Researcher: The target is a bacterial 2-dehydro-3-deoxy-phosphogluconate aldolase: MGKVRVVPVLTIEDAESAPNLVSALVAGGLRVVEVTLRTPAALQAIQRAANEVADAVVGAGSVTSSSAVGIAIDAGAQFIVSPGLDEGVITACLDRGVAVIPGIATASELLHAIALGVDVVKLFPAEVVGGPAMISALSAVWPDVRFMPTGGISATNARNYFTLPQVLAVGGSWMVSSSAVGTGDWASITASAVTALELTRELP

The starting nanobody, numbered sequentially along its chain, is: QLQLVESGGGLVQAGGSLRLSCTASGSTFYMGWFRQGPGKEREFVAVISKYGGSTYYVDSVKGRFTISRDNAKNTLYLQMNSLKSEDTAVYYCAAGDTFFRLIDYWGKGTRVTVSS

Predicted structure:
Amino acid sequence: MGKVRVVPVLTIEDAESAPNLVSALVAGGLRVVEVTLRTPAALQAIQRAANEVADAVVGAGSVTSSSAVGIAIDAGAQFIVSPGLDEGVITACLDRGVAVIPGIATASELLHAIALGVDVVKLFPAEVVGGPAMISALSAVWPDVRFMPTGGISATNARNYFTLPQVLAVGGSWMVSSSAVGTGDWASITASAVTALELTRELP
Amino acid sequence: QLQLVESGGGLVQAGGSLRLSCTASGSTFYMGWFRQGPGKEREFVAVISKYGGSTYYVDSVKGRFTISRDNAKNTLYLQMNSLKSEDTAVYYCAAGDTFFRLIDYWGKGTRVTVSS
């Protein structure tokens, strides 16, 4: 499994499109995807993508309770992302041997995540809570913590995060056009994924 | 393909101690221990991350088991103290090579038998 630097965050309205969407992202080099639980189609989308796209690593996002962890893992989710810090979510994931990336926005939440055995966290919503500056500040206190910032990240600001050594990957949706998904323009999705990946390769 | 090789299993009396080792053939992000007792499903025991060394244990082993790793040697350890008959199991080393995969690779296991 190569170095993963960009994680598409997908809100899937139609589970039928999930295998094609995820395959297009994988073809563009983005093998790790996060499917949010915000739509009625989400669990079926996770199941379809995880079962039908062998090269993909499919996680569930917007997971906010321990029961939702169980449901998402049973549907095929291979990792869990939460928008905030909840002990029940973290322990449910770790007890089942599934990676969890809890959202944090404050130093107190980061301390709590570390106490629960997690040192890779999502800064969420990244652009709202200070973005690269917040990560720099937290990293000065906790140099061994690593971040996946998510929220408000786009092609125009993603590089600001990649300059930070504590940033493992960024989460975002800018490479997934709603109109391209709606019209089945998978070639356009693949091209956008390639462009997103190029942002990681141009770092000085 | 990452290879994981466990060692250190054996027969030990209840109340005794045992140390398991697992050597990985390459770099890992997460490493952990699972176990499978007779007639039971494989269950989580402990995990440790590559950076900060953050650890998590199942409640039944907290205070008795200590997980640690030596990143220079790609080696994982499990120090098991105050062993109980219910700790009898095949212990599997597990590893993930990215921060999105807690478990992606498994060892063949090492048997631990705790006698009364």

Modeller: Every structure and every effect on binding here comes from computation, not experiment.

Researcher: How should the binder's Leu102 to Arg variant rank against the starting design?

Modeller: Far below it in predicted binding. Leu102, in the CDR3 loop, rests against target loop residues Gly97, Val98 and Ala99. With arginine there is no reliable pose, so contacts cannot explain the drop. The starting design remains the incumbent, the best so far, on which changes are made.

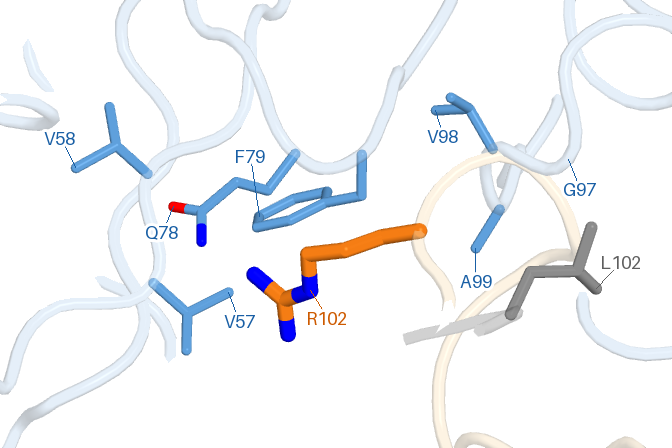
Leu102 to Arg is overlaid on the earlier pose, old side chain gray and new orange, with target residues including Gly97, Val98 and Ala99 in blue. Each close-up shows one of several predicted models, with close polar atoms joined by dashes; a bond that most other predictions lack is treated as absent in the text.

Researcher: True or false: Tyr56 to Leu strengthens binding.

Modeller: False; predicted binding gets much weaker. Tyr56, at the end of CDR2, lies against the target helix bearing Thr91, Leu94 and Asp95, and hydrogen-bonds to Asp95. The variant cannot be placed confidently, perhaps because leucine lacks both the broad ring and the hydroxyl.

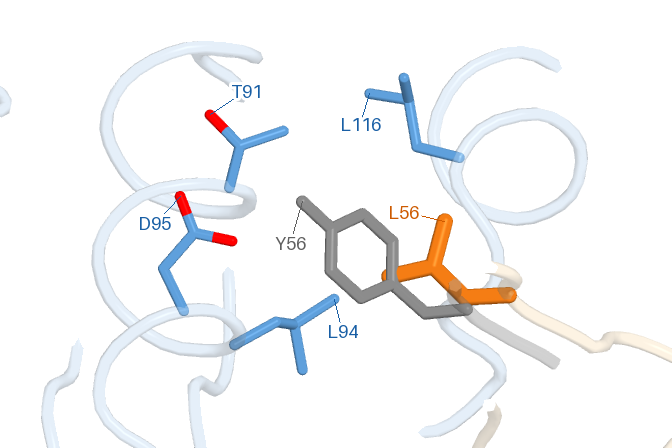
Tyr56 to Leu is shown beside target Thr91, Leu94, Asp95 and Leu116.

Researcher: Might a design with Tyr30 to Gln, Gly52 to Ala and Leu102 to Arg bind more poorly?

Modeller: No; it is predicted to bind better and becomes the incumbent. In CDR1, Tyr30 grazes target Val120, whereas Gln30 grazes Ala99. In CDR2, Ala52 firms up glycine's faint contacts with target Asp119 and Asp144, and its backbone bonds to Asp119. Arg102 keeps only Val98 of leucine's partners but adds a backbone-to-backbone hydrogen bond with target Gln78.

Elsewhere, binder Tyr51 gains a backbone bond to Asp119, while Ser54 loses its bond there and Phe29 loses its packing. Arginine at 102 thus seems to depend on its companions, though no single change can take the credit.

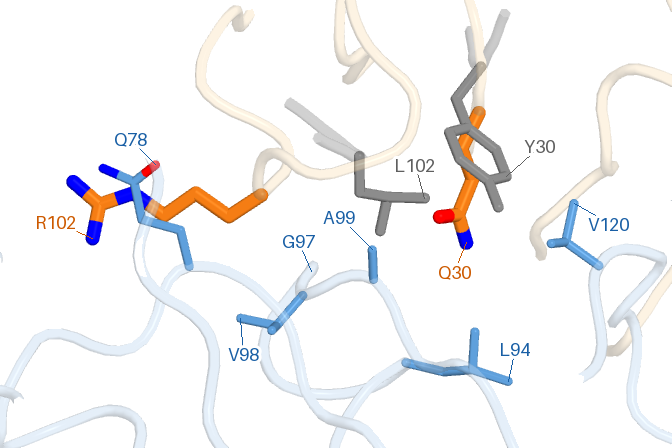
Leu102 to Arg and Tyr30 to Gln are shown with target Gln78, Val98, Ala99 and Val120.

Researcher: Do Ser54 to Ile, Phe99 to Val and Arg101 to Tyr make a better or a worse binder?

Modeller: A far worse one, as modelled. In the incumbent, Ser54 meets target Ile114 and Gly117, while in CDR3 Phe99 covers target Ile101 and Val120, and Arg101 leans on Val57. No dependable pose emerges for the variant, and the three effects cannot be separated.

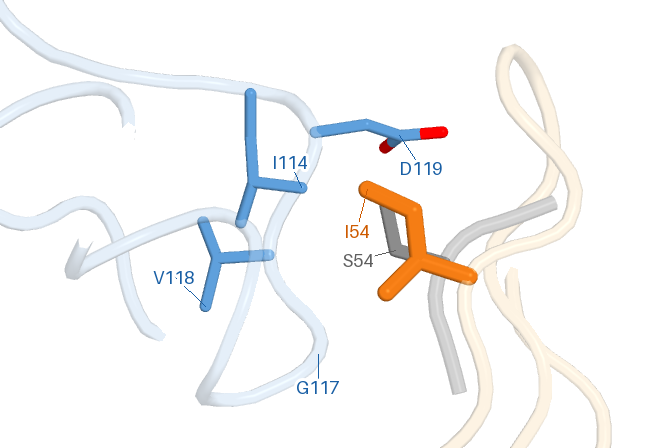
Ser54 to Ile is shown near target Ile114, Gly117, Val118 and Asp119.

Researcher: Where should Ser54 to Gln with Phe100 to Tyr rank against the incumbent?

Modeller: Below it in predicted binding. Gln54 keeps serine's contacts. Phe100, in CDR3, sits among the target's hydrophobic Val4, Val32, Phe79, Ile101 and Met148. Tyrosine gains Val57 and a hydrogen bond to target Arg31 but loses Ile101 and Met148. Its hydroxyl may draw the ring away from that nonpolar patch, although Gln54 could share the blame.

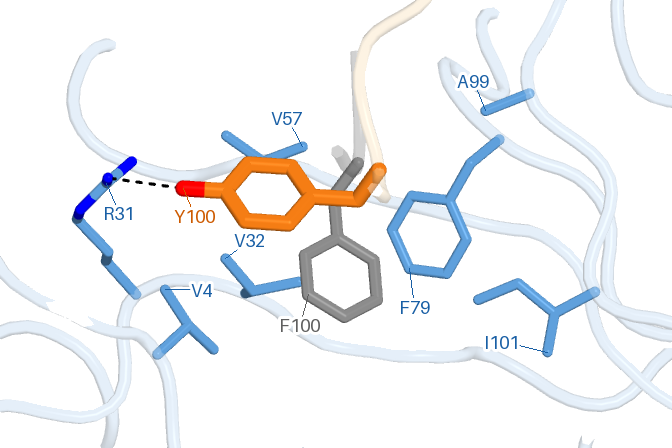
Phe100 to Tyr is shown among target Val4, Arg31, Val32, Phe79 and Ile101.

Researcher: True or false: combining Tyr51 to His, Ala52 to Ser and Tyr56 to Leu strengthens binding.

Modeller: False; computed binding is much weaker, with no trustworthy pose. The incumbent's Tyr51 lies against target Asp119, Val120 and Arg146, Ala52 against Asp119 and Asp144, and Tyr56 against Thr91, Leu94 and Leu116. Leu56 is a plausible culprit, given its earlier result alone.

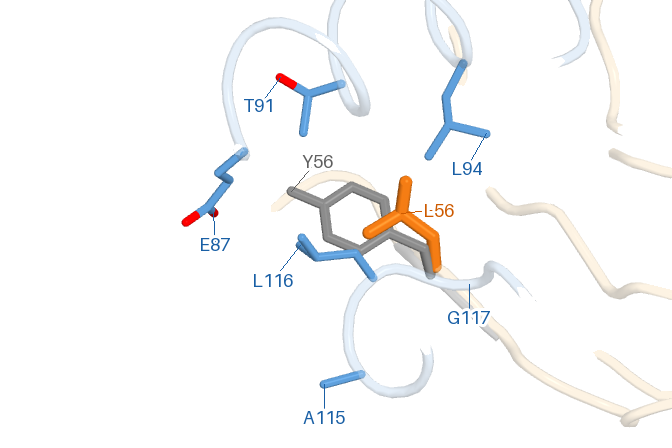
Tyr56 to Leu is overlaid on the earlier pose near target Thr91, Leu94 and Leu116.

Researcher: Might Phe100 to Thr, Arg101 to Tyr and Ile103 to Met weaken binding?

Modeller: Yes, far poorer binding is expected. These CDR3 positions supply the ring in the hydrophobic patch, the contact with target Val57 and a backbone pairing with target Gly97. The variant's placement is uncertain. Threonine is probably too small and polar to replace the ring, but it is not tested alone.

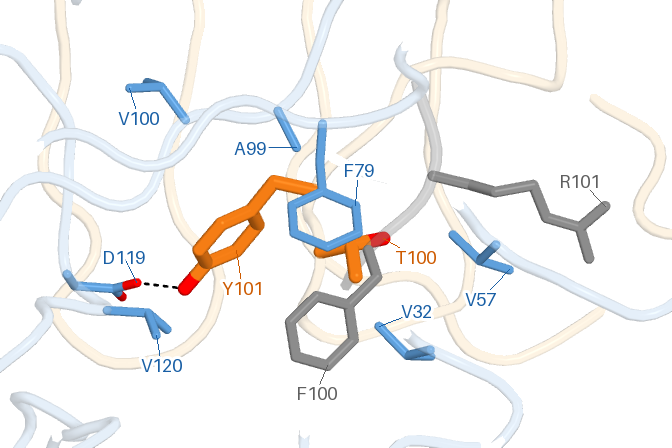
Phe100 to Thr and Arg101 to Tyr are shown with target Val32, Val57 and Phe79.

Researcher: Does Tyr56 to Pro give a better or a worse binder?

Modeller: A much worse one, by prediction, with no settled pose. Proline removes the ring lying against target Thr91, Leu94 and Leu116 and may distort the binder's backbone. Taken with the leucine result, this suggests that the helix needs a large, flat partner.

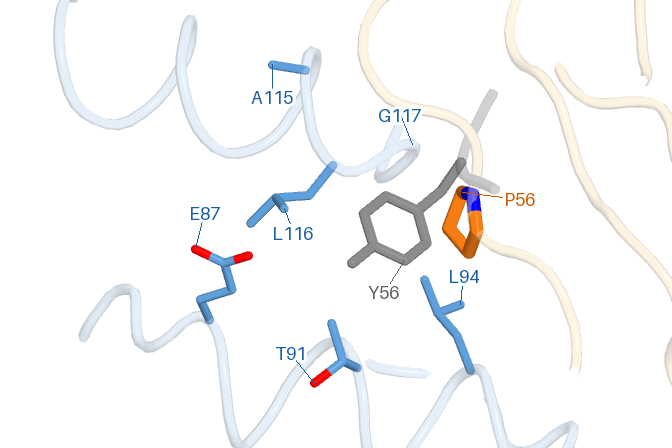
Tyr56 to Pro is shown beside target Thr91, Leu94 and Leu116.

Researcher: How should a design with Tyr51 to Asn, Phe100 to Gly and Arg101 to Lys rank?

Modeller: Far below the incumbent in predicted binding. Lysine preserves the charge beside target Val57, but two rings disappear, one from Val120 and Arg146, the other from the hydrophobic patch. That lost surface may be why no convincing complex forms.

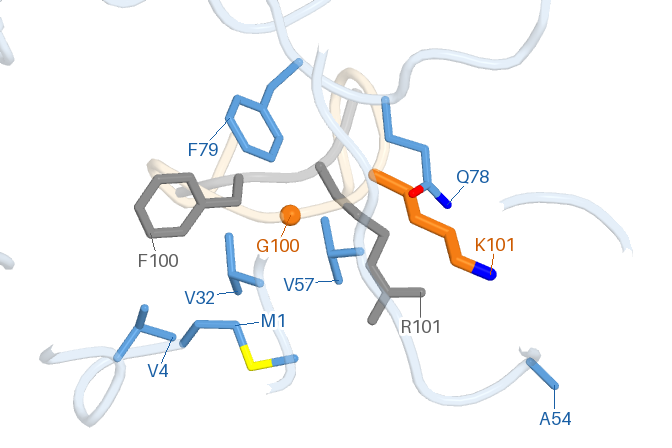
Phe100 to Gly and Arg101 to Lys are shown with target Val4, Val32, Val57 and Phe79.

Researcher: True or false: Ala52 to Asp, Thr55 to Leu and Thr98 to Met together strengthen binding.

Modeller: False; modelled binding falls sharply, and the pose is unresolved. In the incumbent, Thr55 only brushes target residues 114 to 117, and Thr98 touches Met1. Asp52 would bring a negative charge beside target Asp119 and Asp144, so repulsion is a reasonable but unproven explanation.

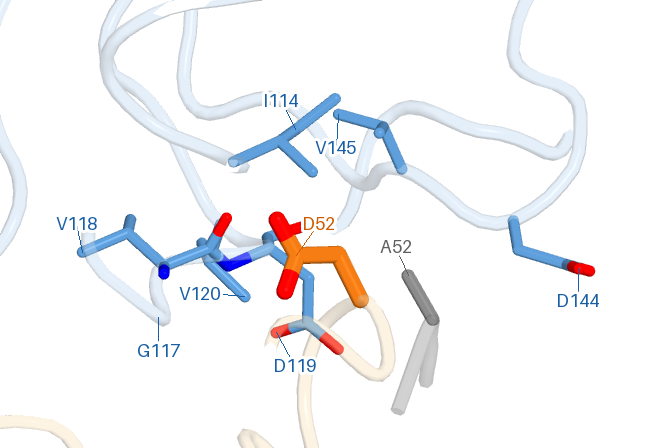
Ala52 to Asp is overlaid on the earlier pose near target Asp119 and Asp144.

Researcher: Might Gln30 to Tyr with Ile103 to Asp bind more poorly?

Modeller: Yes, much poorer binding is expected. Gln30 grazes target Ala99, while Ile103 rests on Gly97 and pairs with its backbone. The variant has no reliable placement; either the restored ring or the new charge could be responsible.

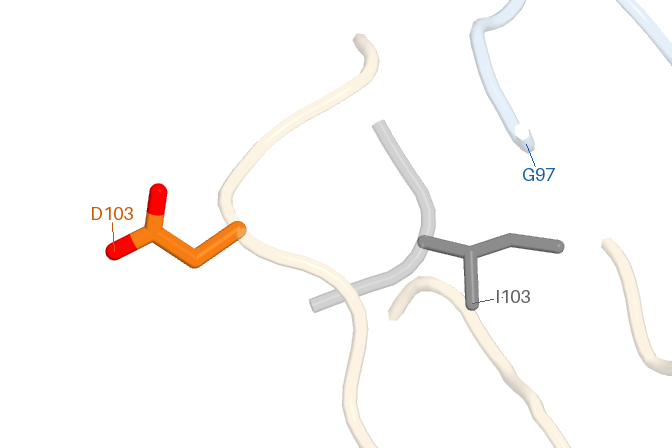
Ile103 to Asp is overlaid on the earlier pose beside target Gly97.

Researcher: Does Lys50 to Tyr make this a better or a worse binder?

Modeller: A better one, as predicted, and the new incumbent. Lys50, in CDR2, hardly reaches target Asp119, whereas Tyr50 hydrogen-bonds to it through the binder's backbone. The ring gains no contact of its own, so it may help by adjusting the loop.

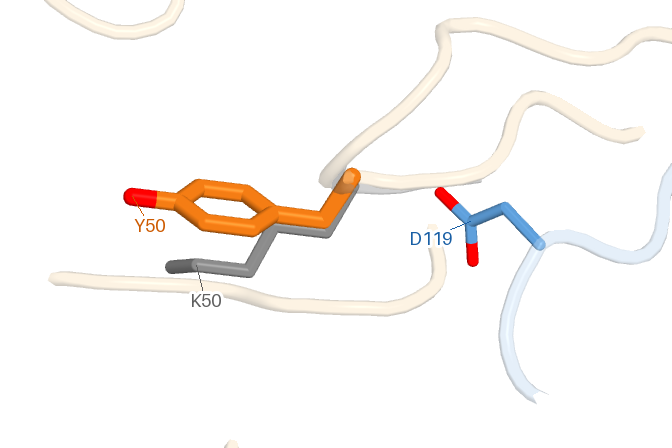
Lys50 to Tyr is shown beside target Asp119.

Researcher: Where should Ser49 to Gln with Phe99 to Ile rank?

Modeller: Far above the incumbent in predicted binding, so both changes carry forward. Ser49 hydrogen-bonds to target Asp119; the longer glutamine bonds to the backbone of Gly117 and lies along Val118 and Asp119. Binder Gly53 gains a backbone bond to Asp119, and Ser54 bonds to the backbone of Val118. Ile99 keeps target Val120 but gives up Ile101. The richer CDR2 network may explain the gain, though neither change is isolated.

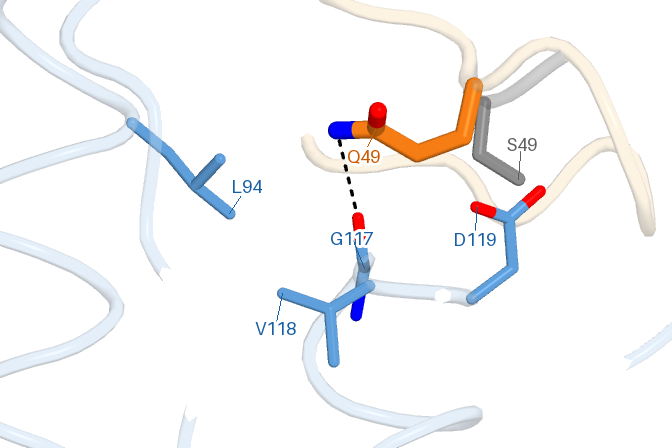
Ser49 to Gln is shown with target Leu94, Gly117, Val118 and Asp119.

Researcher: True or false: Gln30 to Phe strengthens binding.

Modeller: False; predicted binding is far weaker. Gln30 lightly touches target Leu94, Gly97, Val98 and Ala99, while phenylalanine skims only Val98. The binder shifts, separating its Phe100 from target Val4 and its Arg101 from Val57. Every design pairing an aromatic residue at 30 with Arg102 fares badly, which may reflect crowding.

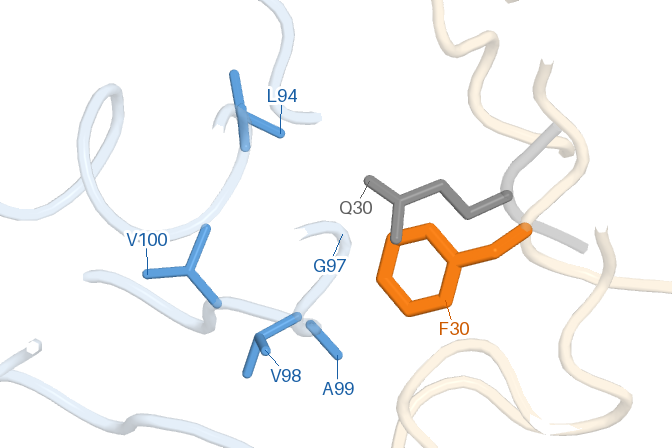
Gln30 to Phe is shown near target Leu94, Gly97, Val98 and Ala99.

Researcher: Might the Ile103 to Tyr variant bind more poorly?

Modeller: Yes, far poorer binding is expected. Tyrosine still touches target Gly97 but loses the backbone pairing with it. Binder Val47, Gly53 and Arg101 also lose their contacts with target Leu94, Asp119 and Val57 respectively, suggesting that the larger side chain unsettles the wider fit.

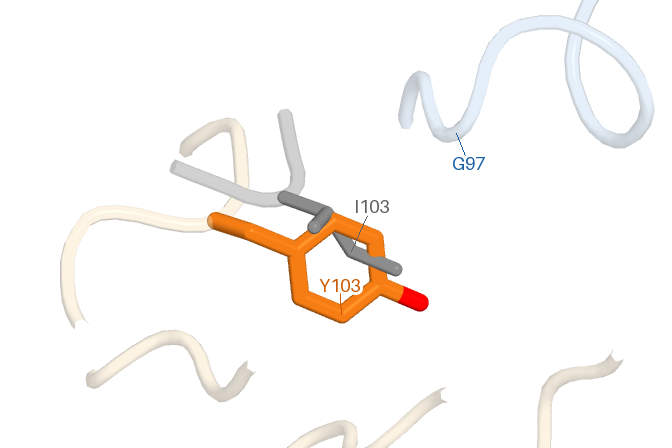
Ile103 to Tyr is shown beside target Gly97.

Researcher: Do Thr55 to Leu and Arg102 to Glu give a better or a worse binder?

Modeller: A much worse one, as computed, without a credible pose. Thr55 skims target Ala115, Leu116 and Gly117, while Arg102 meets Val98 and pairs with the backbone of Gln78. Charge reversal may matter, but Leu55 also appears in an earlier losing design, so the cause stays open.

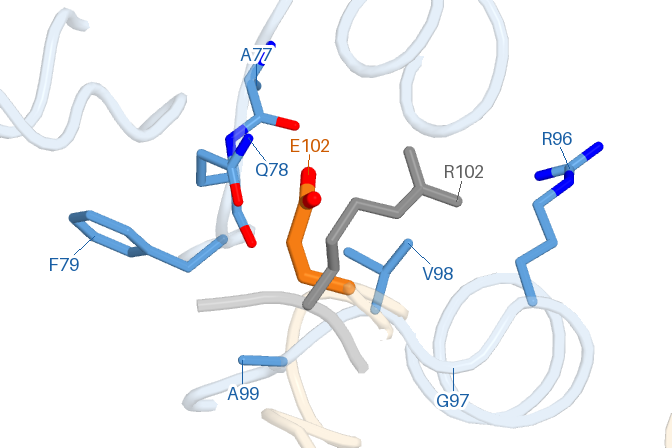
Arg102 to Glu is overlaid on the earlier pose near target Gln78, Gly97 and Val98.

Researcher: How should Tyr51 to Phe rank against the incumbent?

Modeller: About level in predicted binding, so the incumbent stays. Phenylalanine keeps the backbone bond to target Asp119 and the contacts with Val120, Arg146 and Leu168, and adds packing against Asp119. The hydroxyl appears dispensable.

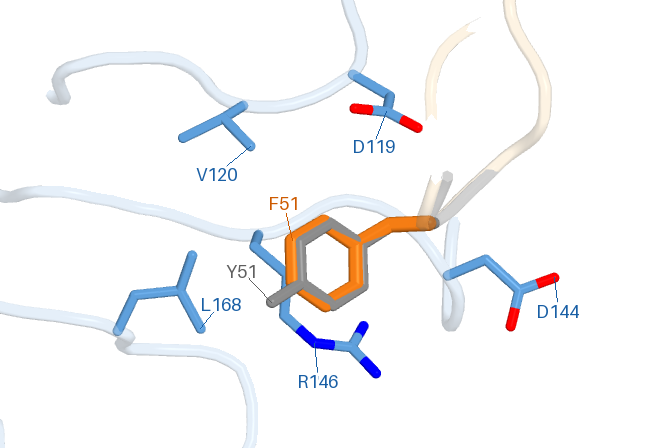
Tyr51 to Phe is shown with target Asp119, Val120, Arg146 and Leu168.

Researcher: Which design is best overall?

Modeller: The one carrying Tyr30 to Gln, Ser49 to Gln, Lys50 to Tyr, Gly52 to Ala, Phe99 to Ile and Leu102 to Arg. It has a confidently modelled interface and is predicted to bind far better than the start: QLQLVESGGGLVQAGGSLRLSCTASGSTFQMGWFRQGPGKEREFVAVIQYYAGSTYYVDSVKGRFTISRDNAKNTLYLQMNSLKSEDTAVYYCAAGDTIFRRIDYWGKGTRVTVSS

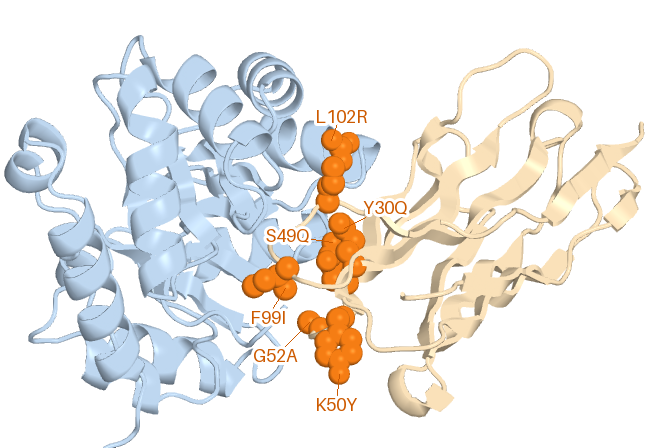
The final complex is shown with the target pale blue, the binder pale orange and side chains that differ from the start as orange spheres.

Researcher: What does this target want from a binder?

Modeller: The predictions favor a CDR2 that offers target Asp119 backbone hydrogen bonds from positions 51 to 53, while Gln49 and Ser54 bond to the neighboring target backbone. They prefer tyrosine to lysine at 50, accept tyrosine or phenylalanine at 51, and go with a small alanine at 52. Tyr56 should cover the target helix around Leu94, alongside the binder's framework residues Phe44 and Val47.

In CDR3 they favor Phe100 in the hydrophobic patch, a nonpolar residue such as Ile99 against target Val120, and Arg102 and Ile103 pairing backbones with target Gln78 and Gly97. Arg102 fares well only in designs that also carry Gln30 and Ala52.

They argue against leucine or proline at 56, tyrosine at 103, and an aromatic residue at 30 alongside Arg102. Less certainly, because those changes come only in combinations, they disfavor a smaller or more polar residue at 100 and acidic residues at 52, 102 or 103.